# Nanobody variants against Shewanella HxsD

The target is the His-Xaa-Ser system protein HxsD from Shewanella.

Target sequence: MPKFPEVCIAFDCNIYSKEAVLKACYQLADIAVFDVGSHKNKITVSAVVRSTSNTSADELSNDLKTSVIDYQLREKIEAQTKQVKDILISAALSNSLRASN

Starting nanobody, numbered sequentially along the chain: QVQLQESGGGLVQPGGSLRLSCAASGFTFGDYDMSWVRQAPGEGREWVSDINNDGTKIYYADSVKGRFTIARDNVKNTLYLLMDSLKSDDTAVYYCARWDTDHGPGVEDTYWGQGTQVTVSS

A model of the two together, with the target as the first chain:
């Protein structure tokens, strides 16, 4: 096995959450071994493709970047859906109070 | 091709000194900020020291302040880490790293070498 990582990427923590990065790494854990850390305002990821995998380092790099973006988008959509749900609950409560009077 | 080759590691006793070197090629060395990073067995990576492109801004991790000195020679395209007062906790593989500019919205490729082993034991 190589002694040093085959893929080294940093994600700006003002754009990407550590949770999104960790979920992306977890999704790809059968393909690669990941080391996630931090440096200044960056989330650092290094990876070695597992010897049991047919994935190239370039493919892993693209898959990781794509997966991080996907999980970050899911977080944003989940937060927006919660806001809409809270608005609908508030509206339902307001209508109930009006009807009693 | 970006190439970074670390050297100068070895076995030393506690209190000893080492000088690590990182020979850089395949890019304009003097345009880039550089770092030393280390990884101890079973640990995550720890950023040790940063130096900007012209050597005027230098940062150290608290664990190495006063003991380690980062330097660069932009004529010889070489990054250095001078390590004094070495402790067992300094045992690690040491890598030099080059930081690129962002290649997308907050996504950055980094480059580093194969590393050099430093072992501090009595």
């Amino acid at each position: 096995m190589p002694k040093f990582p085959e893929v080294c990427i940093a994600f700006d923590c003002n754009i990407y959450s550590k949770e999104a990065v960790l979920k992306a790494c977890y999704q790809l854990a059968d393909i690669a071994v990941f080391d996630v850390g931090s440096h200044k305002n960056k989330i650092t990821v290094s990876a070695v493709v597992r010897s049991t995998s047919n994935t190239s380092a370039d493919e892993l790099s693209n898959d990781l970047k794509t997966s991080v973006i996907d999980y970050q988008l899911r977080e944003k959509i989940e937060a927006q859906t919660k806001q809409v749900k809270d608005i609908l609950i508030s509206a339902a409560l307001s209508n109930s109070l009006r009807a009693s009077n | 091709q970006v190439q970074l080759q670390e050297s100068g590691g070895g076995l030393v006793q506690p209190g000893g000194s080492l000088r690590l070197s990182c020979a850089a090629s395949g890019f304009t060395f003097g345009d880039y900020d550089m770092s030393w990073v280390r990884q101890a067995p079973g640990e995550g990576r720890e950023w040790v020291s940063d130096i900007n492109n012209d050597g005027t801004k230098i940062y150290y991790a608290d664990s190495v302040k006063g003991r380690f000195t980062i330097a660069r020679d932009n004529v010889k395209n070489t990054l250095y880490l001078l390590m004094d007062s070495l402790k067992s906790d300094d045992t690690a593989v040491y890598y030099c790293a080059r930081w690129d500019t962002d290649h997308g919205p907050g996504v950055e490729d980094t480059y580093w070498g194969q590393g050099t082993q430093v072992t501090v034991s009595s």

All structures and shifts in binding are computational predictions, unconfirmed by measurement.

## Step 1. G106H

G106, in the binder's CDR3 loop, forms a backbone-to-backbone hydrogen bond with target D12. The predicted verdict on G106H is that binding probably worsens, so the starting design remains the running best. The histidine cannot be placed with confidence. The site may have little room for a side chain, but that reading is tentative.

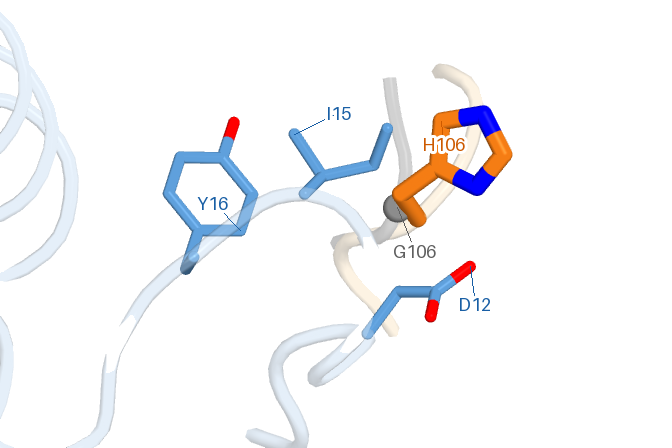
G106H is shown with the old residue in gray, the new side chain in orange and target D12, I15 and Y16 in blue. In every panel, a dashed line is a polar contact in that particular model; the description keeps to bonds found in a majority of the models.

## Step 2. E108Q

CDR3 residue E108 pairs its backbone with target A10 and forms a salt bridge with target K42. Much tighter binding is computed for E108Q, which becomes the running best.

Glutamine keeps the backbone pairing and hydrogen-bonds to K42. Elsewhere, binder R45 gains a salt bridge with target D35, and binder W112 meets target F4. One possible explanation is that taking a carboxylate out of water here costs more than its salt bridge repays.

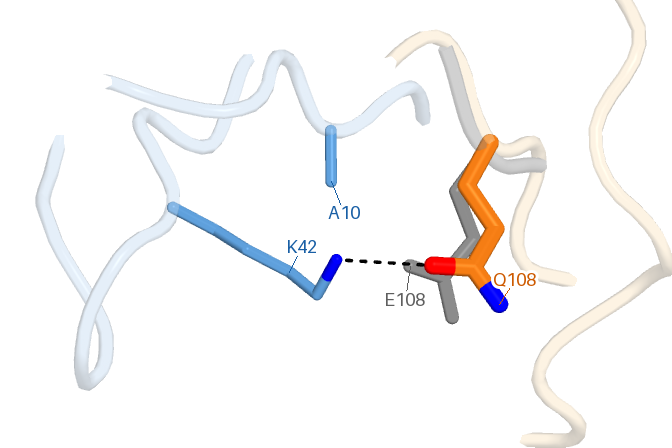
E108Q is shown with target A10 and K42.

## Step 3. D109F

D109 in CDR3 forms a salt bridge with K65 on a target helix. Following D109F, the modelled complex shows severely impaired binding, and the change is dropped. The ring rests against target I9, but the link to K65 is gone, as is the contact of binder W112 with target F4. A bulky nonpolar group appears to be a poor substitute for a polar partner to the lysine.

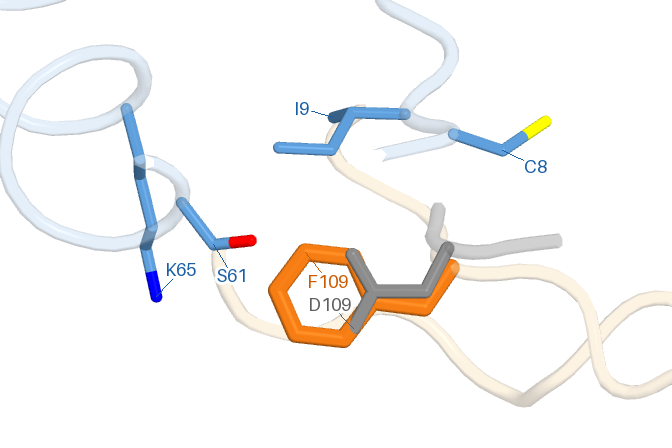
D109F is shown among target C8, I9, S61 and K65.

## Step 4. T110I

The backbone of CDR3 residue T110 hydrogen-bonds to that of C8, on a target strand. With T110I, predicted binding gets better, and the change joins the running best.

Isoleucine retains the bond and also presses against C8. This nonpolar contact plausibly outweighs the losses elsewhere, where binder R45 leaves target P5 and binder W112 leaves target F4.

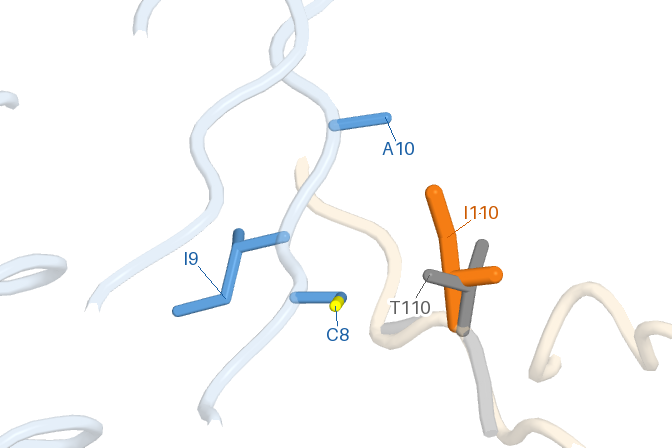
T110I is shown beside target C8, I9 and A10.

## Step 5. D50H

In CDR2, D50 lies against target H39, hydrogen-bonds to it and forms a salt bridge with target K40. The D50H variant is expected to bind far more weakly than the running best, so D50 stays. Histidine preserves the hydrogen bond and touches both residues, but forms no salt bridge. The negative charge facing K40 is probably what is missed.

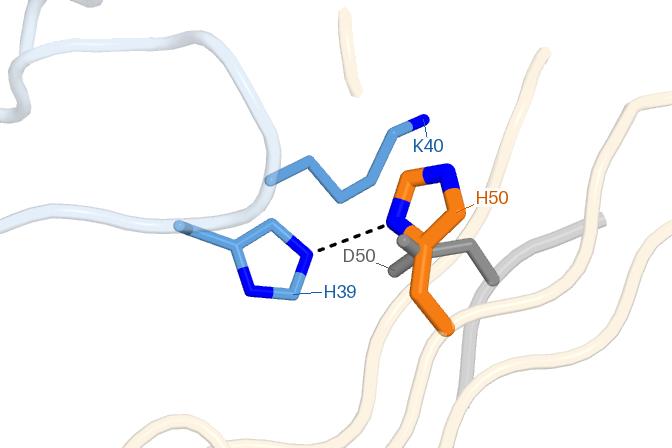
D50H is shown with target H39 and K40.

## Step 6. Q108A

Binder Q108 bonds to target A10 through its backbone and also hydrogen-bonds to target K42. If tested, Q108A is predicted to come out about level with the running best, which keeps glutamine. Alanine holds only the backbone bond. The K42 bond thus seems dispensable, suggesting that step 2 owes more to removing glutamate than to adding glutamine.

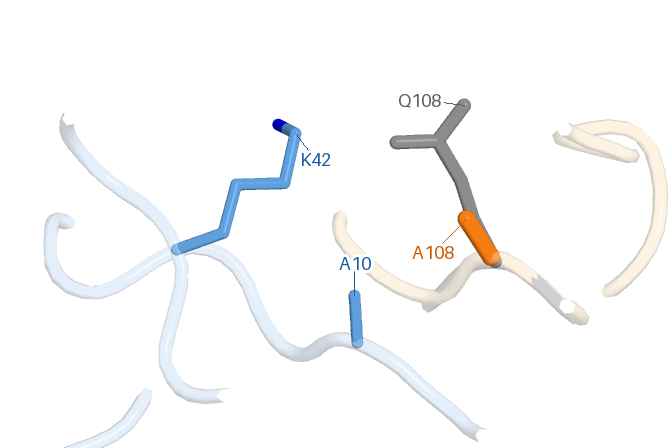
Q108A is shown with target A10 and K42.

## Step 7. Q108L, D109E and I110M

Three adjacent CDR3 residues change together. Q108 bonds to target A10 and K42, D109 pairs with target K65, and I110 holds target C8. The computed verdict is sharply worsened binding, and the set is discarded.

The backbone bonds persist. L108 touches K42 without a hydrogen bond, E109 keeps the salt bridge and bonds to target S61, and M110 extends to target I9. Binder Y95 and W112 meet target F4, while binder H103 hydrogen-bonds to K65. These added contacts do not explain the decline, and no single change can be blamed.

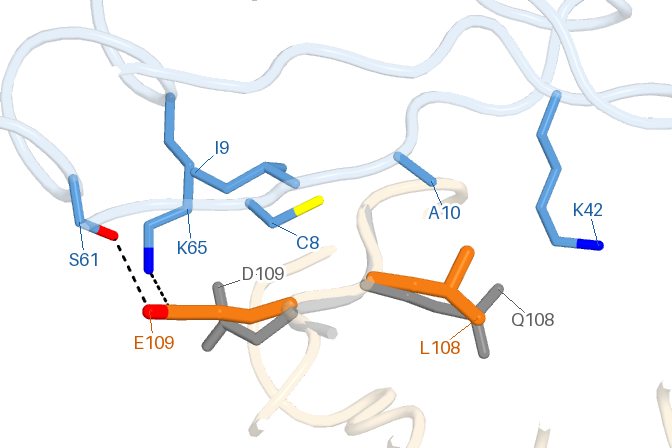
Q108L and D109E are shown with target residues including A10, K42, S61 and K65.

## Step 8. W99D, P105A and D109E

Within CDR3, W99 lies against target A10, H39 and K42, the P105 backbone bonds to target Y16, and D109 pairs with target K65. Far weaker binding is computed for the combination, leaving the running best unchanged.

A105 keeps the Y16 bond, and E109 engages both K65 and target S61, but D99 finds no lasting partner. Replacing a broad aromatic surface with a small charged group is the likeliest cause, although that change is not tested alone.

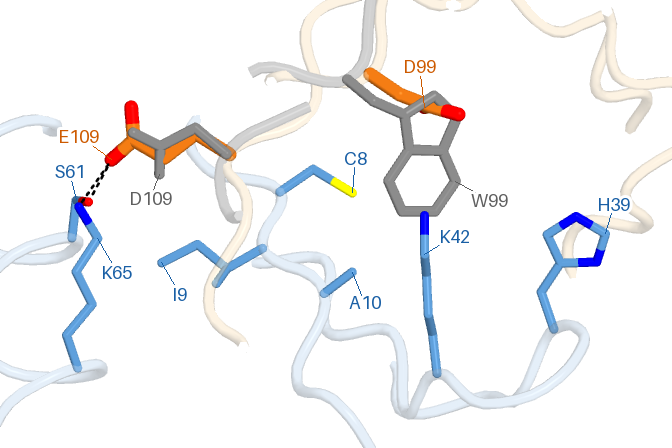
W99D and D109E are shown with target residues including A10, H39, K42 and K65.

## Step 9. P105L, V107I and D109E

Binder P105 bonds to target Y16 and D109 to target K65, while V107, between them in CDR3, sits against target F11, Y16 and K65. Following these changes, the complex shows improved predicted binding, and all three enter the running best.

L105 retains the backbone bond, I107 additionally reaches target I69, and E109 adds a hydrogen bond to target S61. Binder Q114 also meets target M1. The longer side chains may fit the target helix better, though the credit cannot be divided. D109E is evidently tolerable here, which points toward its companion changes as the trouble in steps 7 and 8.

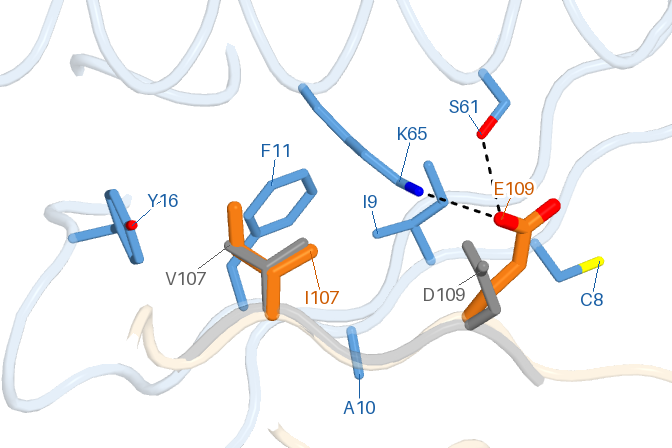
V107I and D109E are shown with target residues including F11, Y16, S61 and K65.

## Step 10. E109T

Binder E109 has a hydrogen bond to target S61 and a salt bridge with target K65. With E109T, predicted binding stays about where it was, and glutamate is retained. Threonine loses S61 but hydrogen-bonds to K65. Together with step 3, this suggests that a polar partner for the lysine matters more than a full charge.

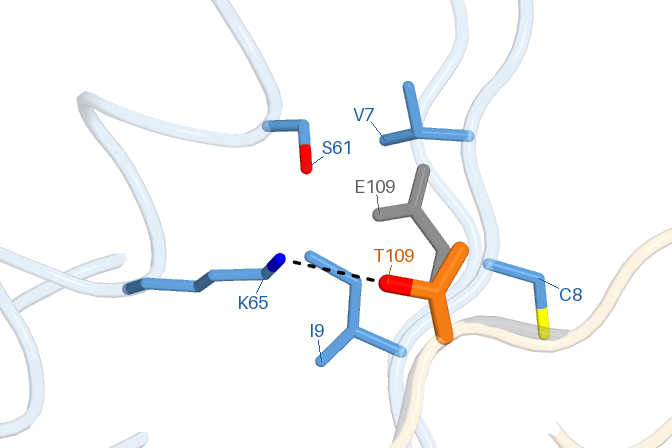
E109T is shown with target V7, C8, I9, S61 and K65.

## Step 11. Y59T

Y59 in CDR2 leans on target H39 and K40. For the Y59T variant, binding is expected to be on par with the running best's, and tyrosine stays. Threonine gives up H39 but still touches K40 and adds a hydrogen bond to it, which may offset the missing ring.

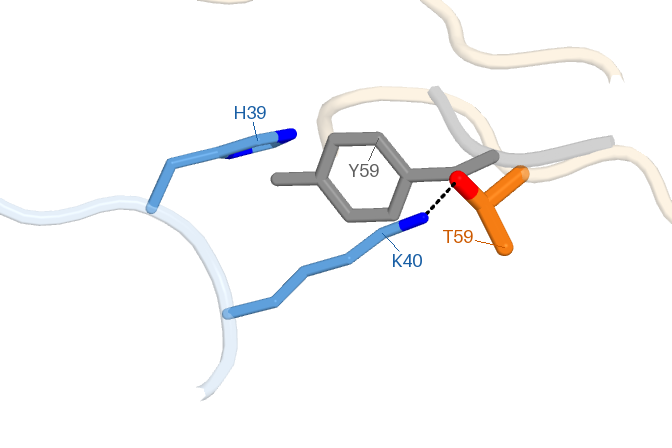
Y59T is shown beside target H39 and K40.

## Step 12. I110V

Binder I110 contacts target C8 and pairs with its backbone. In a test, I110V is expected to finish roughly level with the running best, so it is not adopted. Valine keeps both interactions, suggesting that isoleucine's extra carbon contributes little.

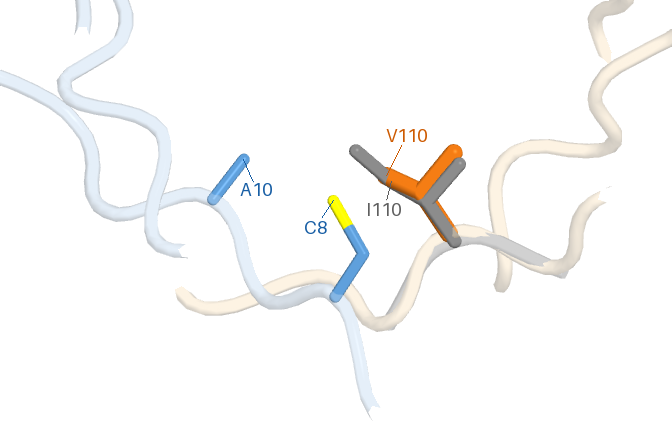
I110V is shown with target C8 and A10.

## Step 13. Q108A

Q108A is now applied to the updated running best, where Q108 still bonds to target A10 and K42. The predicted verdict is steady binding, and glutamine remains. Alanine again preserves the backbone bond while losing K42, supporting the view that this side chain adds little.

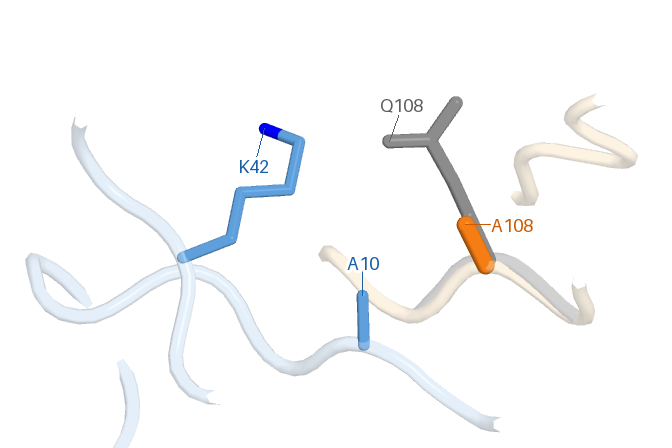
Q108A is shown beside target A10 and K42.

## Step 14. L105K

Binder L105 hydrogen-bonds to target Y16 through its backbone. Essentially unaltered binding is computed for L105K, and leucine is kept. Lysine makes the same bond, as proline and alanine do, so the side chain seems secondary. Binder D102 comes near the similarly charged target D12 without an evident net penalty.

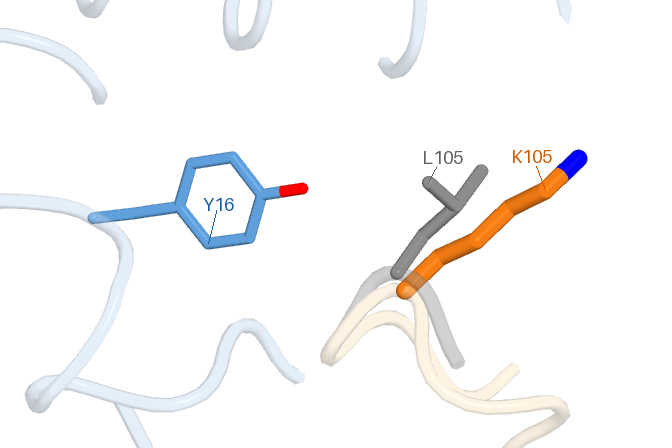
L105K is shown with target Y16.

## Step 15. G106I

Binder G106 still pairs with the backbone of target D12. Following G106I, the modelled complex shows impaired binding, and glycine stays.

Isoleucine touches target D12 and I15 but loses the backbone bond. Binder L105 reaches target I69, and binder Q114 leaves target M1. The branched side chain probably pushes the loop out of position, in keeping with the less certain result for histidine.

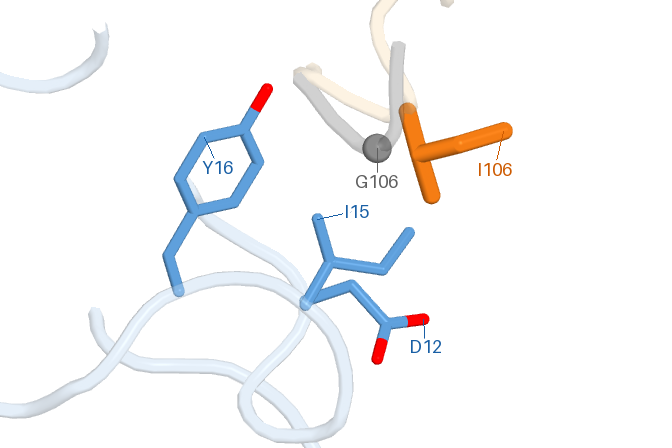
G106I is shown among target D12, I15 and Y16.

## Step 16. I110L

Binder I110 provides a backbone bond and a nonpolar contact at target C8. For I110L, computed binding stays much as it was, and the running best stands. Leucine reproduces both interactions, although binder Q114 parts from target M1. The branching of this aliphatic side chain appears unimportant.

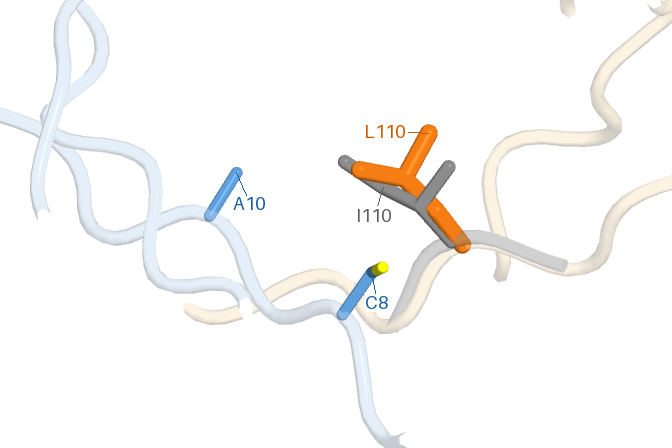
I110L is shown beside target C8 and A10.

## Step 17. L105F, G106D and Q108E

The backbones of binder L105, G106 and Q108 bond to target Y16, D12 and A10 respectively, and Q108 also bonds to target K42. This variant is expected to bind more weakly than the running best and is set aside.

The backbone bonds all survive. F105 touches target I69, D106 touches target I15 but sits near the negative D12, and E108 restores the K42 salt bridge. Repulsion at 106 and the reversal of step 2 are both plausible causes, and this step cannot separate them.

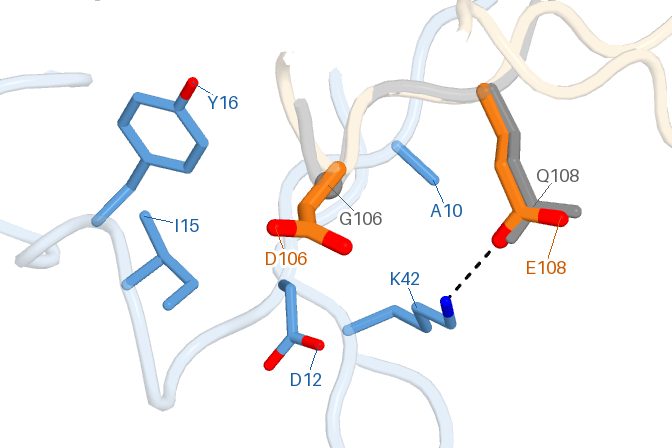
G106D and Q108E are shown with target A10, D12, I15, Y16 and K42.

## Step 18. Y59F

Binder Y59 rests against target H39 and K40. If tested, Y59F is predicted to be about even with the running best, so tyrosine is retained. Phenylalanine keeps both contacts, implying that the hydroxyl matters little. The contact of binder Q114 with target M1 again disappears at no apparent cost.

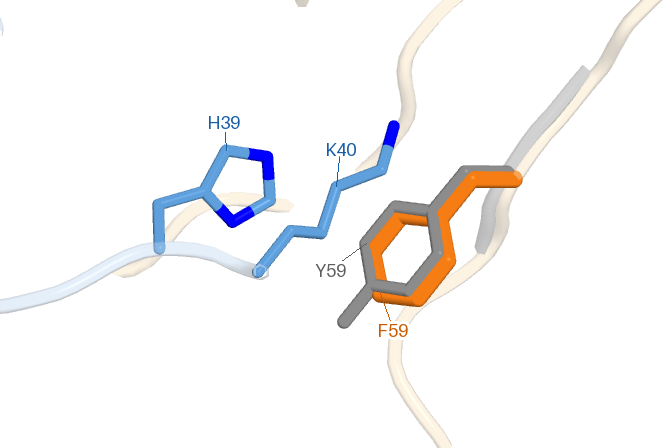
Y59F is shown with target H39 and K40.

## The best design and what the target favors

The overall best is the design from step 9, carrying P105L, V107I, E108Q, D109E and T110I. It is predicted to bind far better than the start, and its interface is modelled with confidence.

Final sequence: QVQLQESGGGLVQPGGSLRLSCAASGFTFGDYDMSWVRQAPGEGREWVSDINNDGTKIYYADSVKGRFTIARDNVKNTLYLLMDSLKSDDTAVYYCARWDTDHGLGIQEIYWGQGTQVTVSS

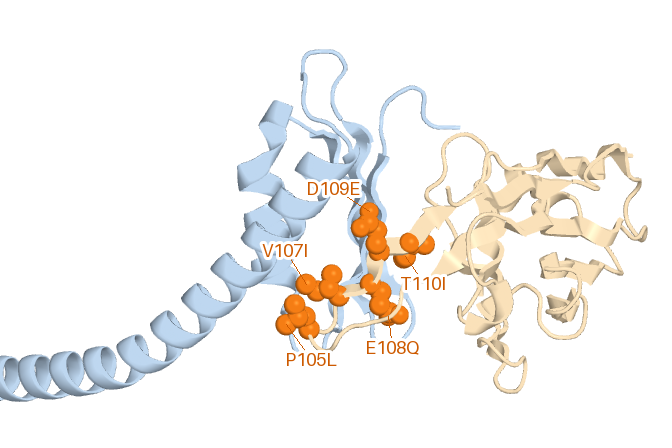
The final complex is shown with the target in pale blue, the binder in pale orange and the side chains that differ from the start as orange spheres.

The predictions favor a CDR3 whose backbone runs along the target, with binder positions 106, 108 and 110 bonded to target D12, A10 and C8. Glycine is preferred at 106, glutamine or alanine at 108, and isoleucine, valine or leucine at 110. Position 109 suits a polar side chain that reaches target K65. Isoleucine at 107 fits against target F11, Y16 and I69, though its benefit is seen only in combination.

Around target H39 and K40, the models favor aspartate at binder position 50 and probably tryptophan at 99. Binder positions 59 and 105 are more permissive.

The predictions argue against bulk at 106 and possibly negative charge there, glutamate at 108, phenylalanine at 109, and loss of the salt bridge to target K40. Extra contacts alone, even a salt bridge, do not ensure stronger predicted binding.